# Substitutions in an antibody Fv against an Hpt domain

The starting design was an antibody Fv, with heavy (HC) and light (LC) variable domains, modelled against a largely helical surface of an Hpt domain-containing protein from Coriobacteriia.

Target sequence: MDEKDIAILRNANIDYEDITDRFEGNEALYLKLAELFLSDPHMANIKAAFTEGNLGEAERESHALKGVAGNLSLTSLHQLATRMNDLLKAHDEQAATALLPQLDEAYSEAIQALRAVLGK

Starting design: VH: EVQLVESGGGLVQPGRSLRLSCTASGFKLKYFYVSWVRQAPGKGLEWVAEIQIELDDYHTEYAESVKGRFTISRDDSKSIVYLQMNSLRTEDTALYYCTRVLKVQLIGSDEFLGWMGVWGKGTTVTVSS VL: DIQMTQSPSSVSASVGDRVTITCRASQSIYSLLNWYQQKPGKAPKLLIYAASTLHSGVPSRFSGSGSGTDFTLTISSLQPEDFASYFCQQSYSYPYTFGGGTKVEME

The two are predicted to dock like this:
């Protein structure tokens, strides 16, 4: 990745130093996983679960999104997915529903940044 | 230089306890799972225990032969992993290695790709009357 | 538990020989198999992960193949430093399990 790509990541609160430490400089591996993330279904599945009133499904999907976002150093998305998962575990449906727009926004910002770095 | 250094091995009688330490240097321990793998004299490799990272709520797993007797723990701020070994038996006699495990979740799957890329030199535990 | 059956248990070979070691899992582990080399008195060293991917710094004479239950490590032209024991290890599910090892020794 060049300096322009790194700036795109940092502007989207994607922690480049965390990437480098976790992958020990294997940026090619990171970018392959990031490309797969562009098709990740977990955010769409969370939204569908809220629409259907299936909060058990929302909890499971938010746990998966938390894991993937953490592994890809998507700091904002990881923090919000963690908070969503915690609220659903605690059965706080009102707070979880209120958080959903912020979670979706963080997801969209991460996707947009990753698309820009991948040239897609 | 990336290193793992084990310590705390020794000669103990059956039924006693030992605590092994694994000190990490040259990398940030918090990104990696850590396993203990043991090797009895002249024998093969046996996985003993693994501790995951903060992202996984520090989940732990154990081989059936040690479950209930051994406890793995970590202190990422000190870059140390511990193996508390209670109720030791003669069959626990082995060279104990600490290993660094990189785990990567395969997206769209519950499967993980993982490997033990860094090993310490080991610490010897001898359990004998 | 997934049993890993490794064969042969030992191989006598000369420098320049092609050496093949096999590993069989008791159930499918997909491609989640690693290979390690161990020299006497030394810790194991990762050679191959994900069945076929060479770890950094590993010579290209080493190769891995297989998926499902049957896996192979091949040394295309044995070098003096390759006399060692070799272990496969499944990383599909806990408890992780190793093959019994293959000792490659000078004929």
């Amino acid at each position: 990745m060049d300096e322009k790509d790194i700036a795109i990541l940092r502007n989207a609160n994607i922690d480049y130093e965390d990437i480098t430490d976790r992958f020990e400089g294997n940026e090619a591996l990171y970018l392959k996983l990031a490309e797969l993330f562009l098709s990740d279904p977990h955010m769409a599945n969370i939204k569908a679960a809220f629409t259907e009133g299936n909060l058990g499904e929302a909890e499971r999907e938010s746990h998966a999104l938390k894991g993937v976002a953490g592994n890809l150093s998507l700091t904002s998305l990881h923090q919000l997915a963690t908070r969503m998962n915690d609220l659903l575990k605690a059965h706080d449906e009102q707070a979880a529903t209120a958080l959903l727009p912020q979670l979706d926004e963080a997801y969209s910002e991460a996707i947009q940044a990753l698309r820009a770095v991948l040239g897609k | 230089e990336v290193q793992l250094v084990e310590s705390g091995g020794g000669l103990v009688q059956p039924g006693r306890s030992l605590r092994l330490s694994c000190t990490a240097s040259g990398f940030k321990l918090k990104y990696f799972y850590v396993s203990w793998v043991r090797q009895a004299p002249g024998k093969g490799l046996e996985w003993v225990a693994e501790i995951q990272i903060e992202l996984d709520d520090y989940h732990t797993e154990y081989a059936e032969s040690v479950k209930g007797r051994f406890t793995i723990s970590r202190d990422d701020s000190k870059s140390i992993v511990y193996l508390q070994m209670n109720s030791l038996r003669t069959e626990d006699t082995a060279l104990y290695y600490c290993t660094r495990v990189l785990k990567v979740q395969l997206i769209g799957s519950d499967e993980f790709l993982g490997w033990m890329g860094v090993w310490g030199k080991g610490t010897t535990v001898t359990v004998s009357s | 538990d997934i049993q890993m059956t490794q064969s042969p248990s030992s191989v006598s070979a000369s420098v320049g020989d092609r050496v093949t070691i096999t590993c069989r899992a008791s159930q499918s582990i997909y491609s989640l198999l690693n290979w390690y080399q161990q020299k006497p008195g030394k810790a194991p060293k990762l050679l191959i992960y994900a069945a076929s991917t060479l770890h950094s710094g590993v010579p290209s004479r080493f190769s891995g193949s297989g998926s499902g239950t049957d896996f192979t490590l091949t040394i295309s032209s044995l070098q003096p430093e390759d006399f060692a024991s070799y272990f496969c290890q499944q990383s599909y599910s806990y408890p992780y399990t190793f093959g019994g090892g293959t000792k490659v020794e000078m004929e």

Nothing here was made or tested; structures and binding effects alike were computed. Numbering runs sequentially along each chain, and binder residues carry their chain label.

The HC supplied the contacts. In CDR-H1, HC K28 formed a salt bridge with target D21, while HC Y31 hydrogen-bonded to target D18 and lay against D21 and R22. In CDR-H2, HC L55 rested on target G70 and H78. In CDR-H3, HC R100 paired with target E24, HC V104 touched target L33, and HC I107 met target L36 and D40.

Each candidate carried one substitution and was compared with the parent sequence, meaning the best design up to that point.

## 1. HC I107->P

HC I107->P seemed to help predicted binding greatly. Isoleucine had touched target L36 and D40, whereas proline settled against a hydrophobic patch formed by target L33, L36, F37 and V68. The backbone of neighbouring HC G108 also gained a hydrogen bond to target D40. Proline restricts the backbone, so it may have held the loop in a shape suited to both interactions. The substitution was carried forward.

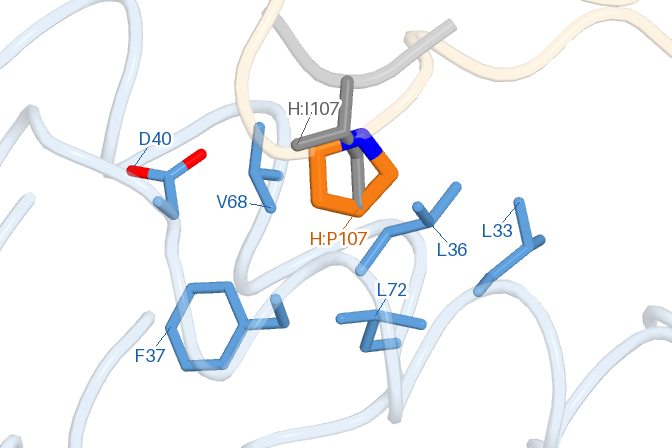
HC I107->P, with the old side chain gray, the new one orange, and target residues including L33, L36, F37, D40 and V68 blue. The close-ups each come from a single predicted structure, whose polar contacts are dashed; a bond that most other predictions lack is treated as absent in the text.

## 2. HC V104->A

The HC V104->A variant was predicted to associate less readily than the parent sequence. Valine had by now touched both L33 and N71 of the target, but the shorter alanine reached only N71. Losing the nonpolar contact with L33 was the likely cost, and valine stayed.

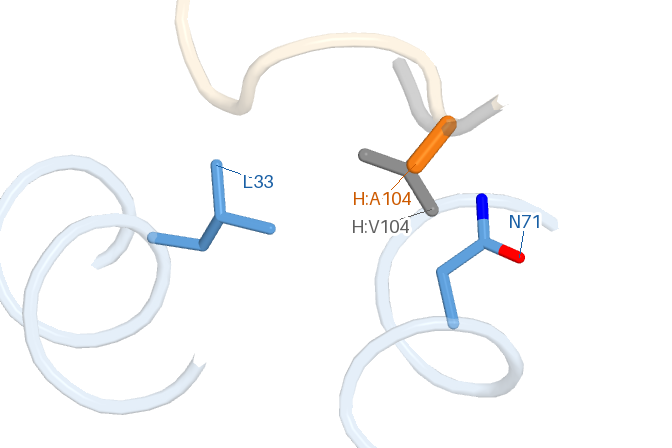
HC V104->A beside target L33 and N71.

## 3. HC Y31->H

In the model, the HC Y31->H variant engaged the target far less strongly than the parent sequence did. Histidine kept the hydrogen bond to target D18 and the contact with R22, but lost D21. Elsewhere, HC F32, L55 and R100 gained contacts, while HC Q105 left target V68. The smaller ring may have covered this helix less well, although the contacts hardly explained so large a drop. Tyrosine was retained.

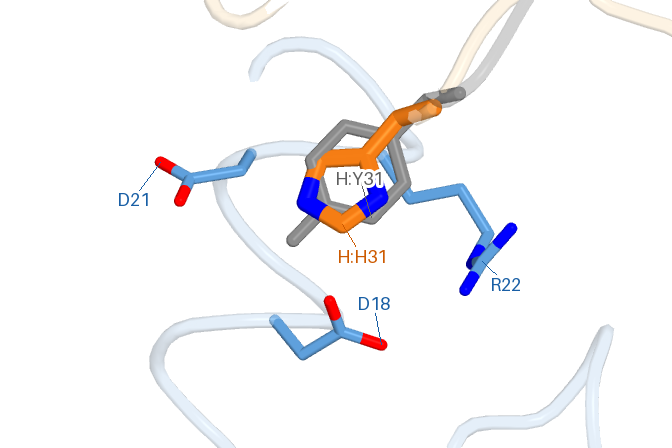
HC Y31->H with target D18, D21 and R22.

## 4. HC L102->F

For HC L102->F, in CDR-H3, predicted binding was higher. Leucine had only grazed target R22 and L29, whereas phenylalanine lay against target F23 and L29. The larger aromatic ring probably filled this hydrophobic site better, outweighing a lost contact between HC Q105 and target V68. The substitution joined the parent sequence.

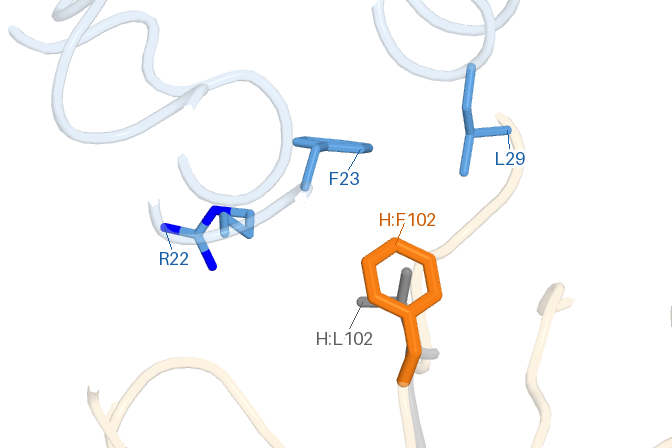
HC L102->F near target R22, F23 and L29.

## 5. HC L55->Y

Swapped into the parent sequence, HC L55->Y impaired computed binding. Leucine had covered target G67 and G70; tyrosine met G70 and H78 instead, and HC Q105 regained target V68. Glycines leave a helix surface open to close approach, and leucine may have fitted that shallow spot better than a rigid ring. The candidate was set aside.

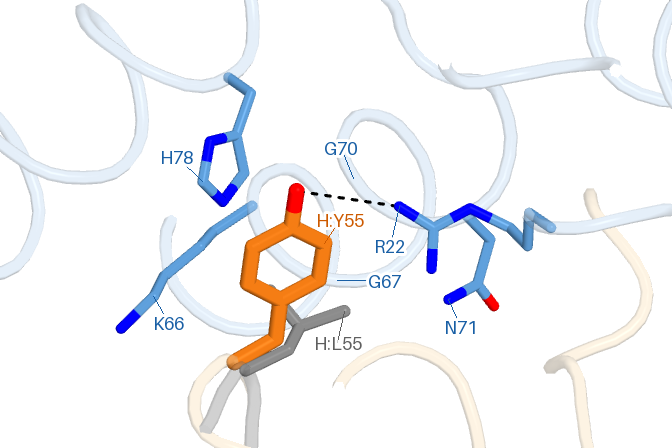
HC L55->Y alongside target K66, G67, G70 and H78.

## 6. HC V104->D

The prediction for HC V104->D was greatly weakened binding. Aspartate hydrogen-bonded to target N71 but gave up valine's contact with target L33. Placing a charge beside a hydrophobic surface probably carried a desolvation cost that neither this bond nor a new contact between HC W115 and target L29 repaid. The parent sequence stood.

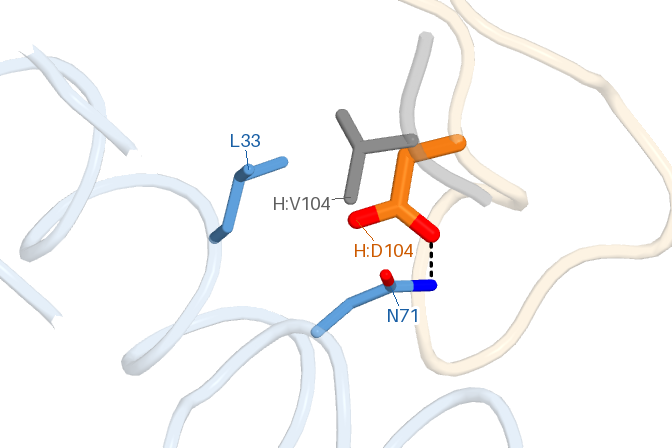
HC V104->D with target L33 and N71.

## 7. HC D56->Y

HC D56->Y, in CDR-H2, appeared to help modelled binding. Aspartate had made no lasting contact, whereas tyrosine rested against target G67 and hydrogen-bonded to target N71. Tyrosine offers both a flat face and a polar tip, which plausibly suited a glycine with an amide nearby. This substitution was carried forward.

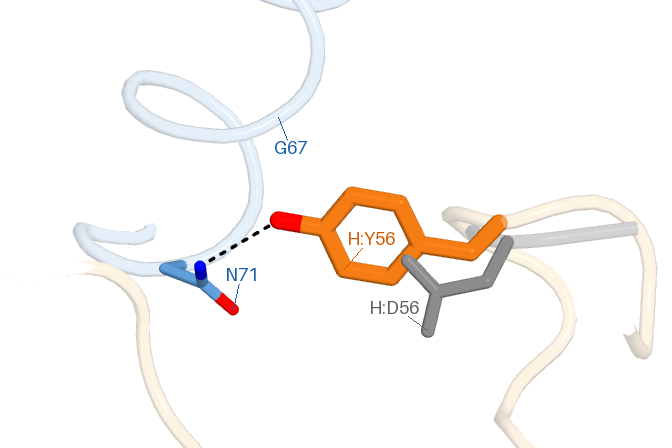
HC D56->Y beside target G67 and N71.

## 8. HC P107->W

The HC P107->W variant was expected to associate far less readily than the parent sequence. Of the patch that proline had covered, tryptophan touched only target L36. HC L55 picked up target H78, but the bond from HC G108 to target D40 disappeared. The bulky indole probably could not sit in the patch without disturbing the loop, and proline stayed.

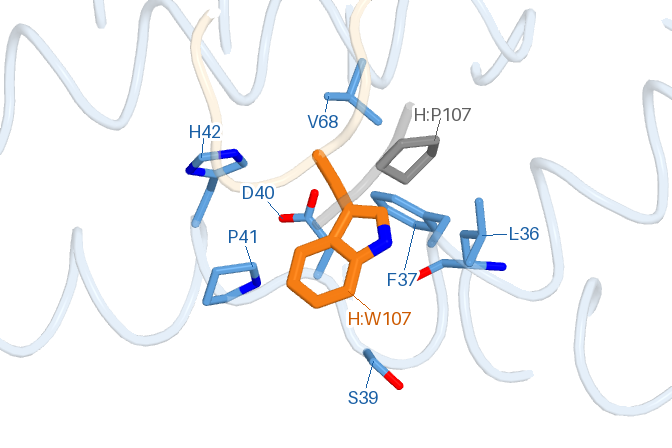
HC P107->W among target L36, F37, D40 and V68.

## 9. HC P107->R

The HC P107->R variant was predicted to engage the target less strongly than the parent sequence. Arginine abandoned most of the hydrophobic patch and merely brushed target L36, S39 and D40, as might be expected of a long, charged side chain. The HC G108 hydrogen bond survived and HC Q105 reached target V68, perhaps limiting the damage. Arginine was not kept.

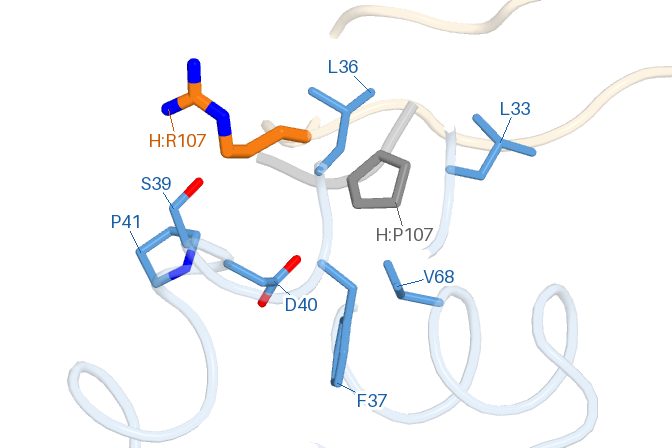
HC P107->R near target L33, L36, S39 and D40.

## 10. HC V104->I

For HC V104->I, computed binding held about steady. Isoleucine preserved the contacts with target L33 and N71, and also reached target F23. The extra carbon was evidently accommodated, but the added contact brought no clear benefit, so valine remained.

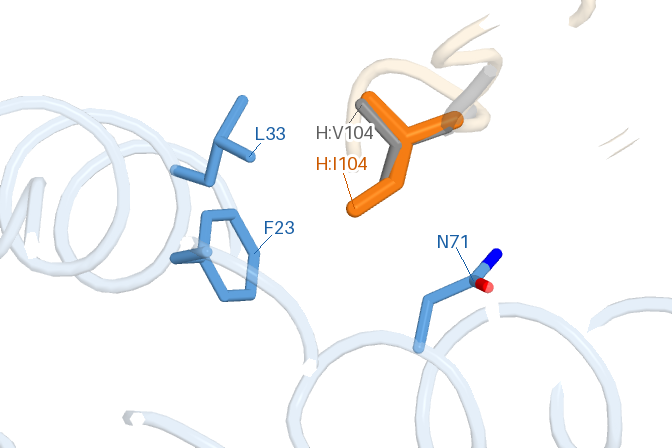
HC V104->I with target F23, L33 and N71.

## 11. HC V104->N

Placed in the parent sequence, HC V104->N left predicted binding essentially unaltered. Asparagine still touched target L33 and N71 and added a hydrogen bond to the N71 backbone, while HC Y56 lost contact with target G67. Gain and loss may have cancelled. The contrast with aspartate suggested that this site tolerated polarity if the side chain was neutral and reached target L33. The parent sequence was unchanged.

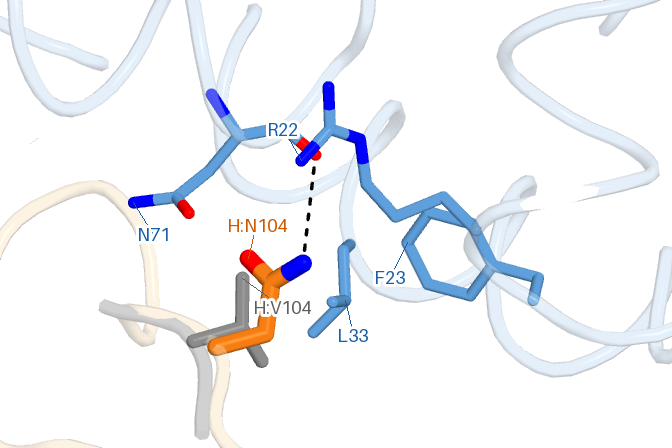
HC V104->N among target R22, F23, L33 and N71.

## 12. HC P107->L

The prediction for HC P107->L was much weaker binding. Leucine kept target L36, F37 and V68 but lost L33, and HC G108 no longer bonded to target D40. New contacts from HC L55 to target H78 and HC W115 to target L29 did not compensate. Hydrophobicity alone thus seemed insufficient, pointing again to proline's effect on loop shape. Proline was retained.

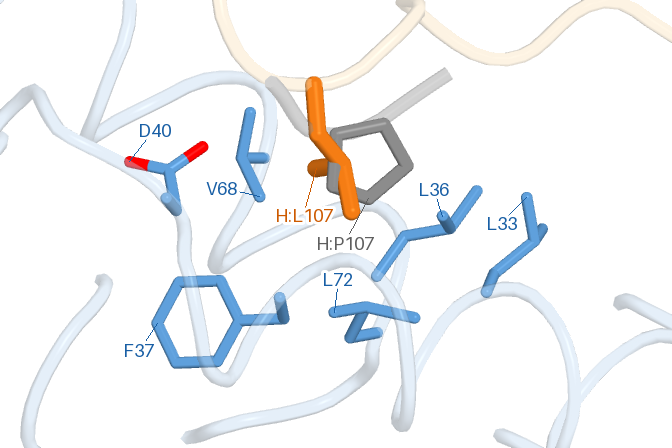
HC P107->L beside target L33, L36, F37, D40 and V68.

## 13. HC L55->Q

HC L55->Q seemed to hurt predicted binding. Leucine had lain across target K66, G67 and G70, whereas glutamine touched G67, G70 and H78. HC D57 gained salt bridges to target K66 and K89, but exposed ion pairs often contribute little. Like tyrosine, glutamine may have matched this surface less well than a compact nonpolar side chain, and leucine stayed.

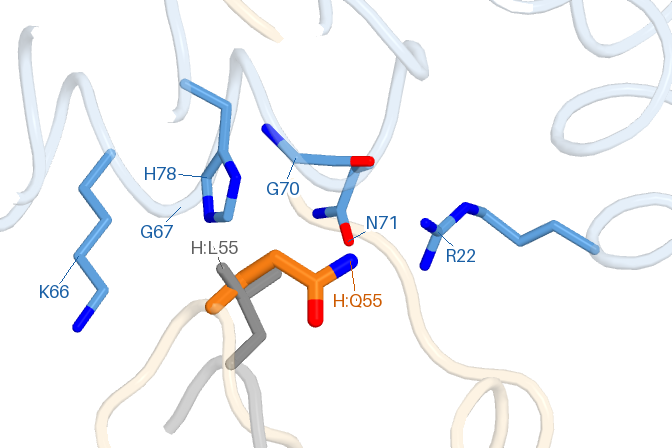
HC L55->Q with target K66, G67, G70 and H78.

## 14. HC Y31->N

The HC Y31->N variant was computed to associate less readily than the parent sequence. Asparagine touched only target R22, losing D21 and the hydrogen bond to D18, probably for lack of reach. The contacts did not explain why histidine, which kept that bond, had suffered the larger drop. Tyrosine remained.

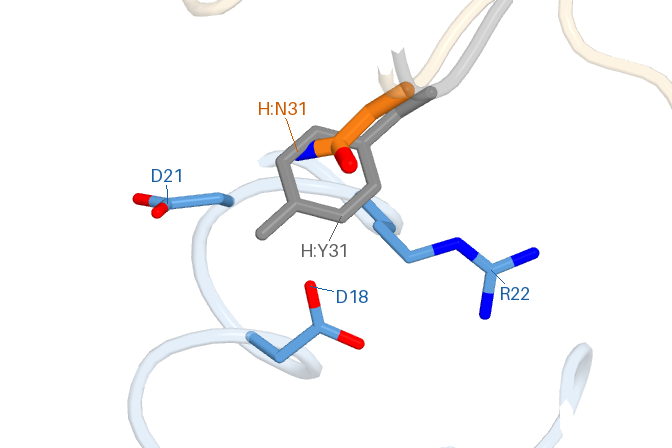
HC Y31->N near target D18, D21 and R22.

## The final design and what the target favored

The best design was candidate 7, which combined HC I107->P, L102->F and D56->Y and was predicted to bind far better than the start, with a confidently modelled interface.

Final design: VH: EVQLVESGGGLVQPGRSLRLSCTASGFKLKYFYVSWVRQAPGKGLEWVAEIQIELYDYHTEYAESVKGRFTISRDDSKSIVYLQMNSLRTEDTALYYCTRVFKVQLPGSDEFLGWMGVWGKGTTVTVSS VL: DIQMTQSPSSVSASVGDRVTITCRASQSIYSLLNWYQQKPGKAPKLLIYAASTLHSGVPSRFSGSGSGTDFTLTISSLQPEDFASYFCQQSYSYPYTFGGGTKVEME

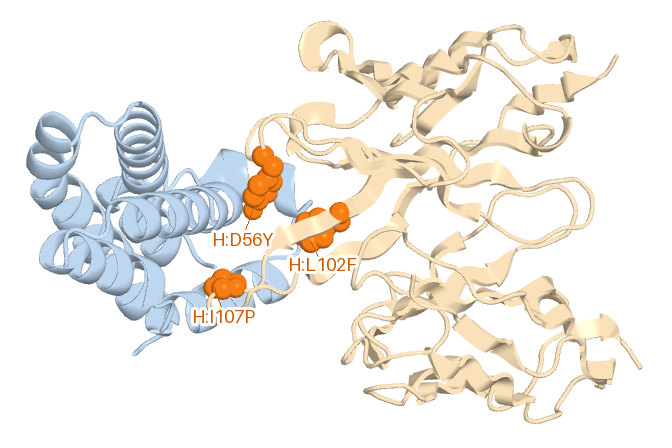
The final complex, with the target pale blue, the binder pale orange, and the side chains that differ from the start as orange spheres.

The predictions favored a CDR-H3 fitted to the target's hydrophobic helices. That meant proline at HC 107 against target L33, L36, F37 and V68, with the HC G108 backbone bonded to target D40, and phenylalanine at HC 102 against target F23 and L29. HC 104 needed a neutral side chain that reached target L33, with valine, isoleucine and asparagine about equal.

Around this core, they favored tyrosine at HC 31 across target D18, D21 and R22, leucine at HC 55 over target G67 and G70, and tyrosine at HC 56 bonded to target N71. The HC K28 and R100 salt bridges and the contact of HC F32 with target E24 were also present, though those positions were never varied.

The predictions disfavored alanine or aspartate at HC 104, smaller polar residues at HC 31, tyrosine or glutamine at HC 55, and every alternative to proline tried at HC 107.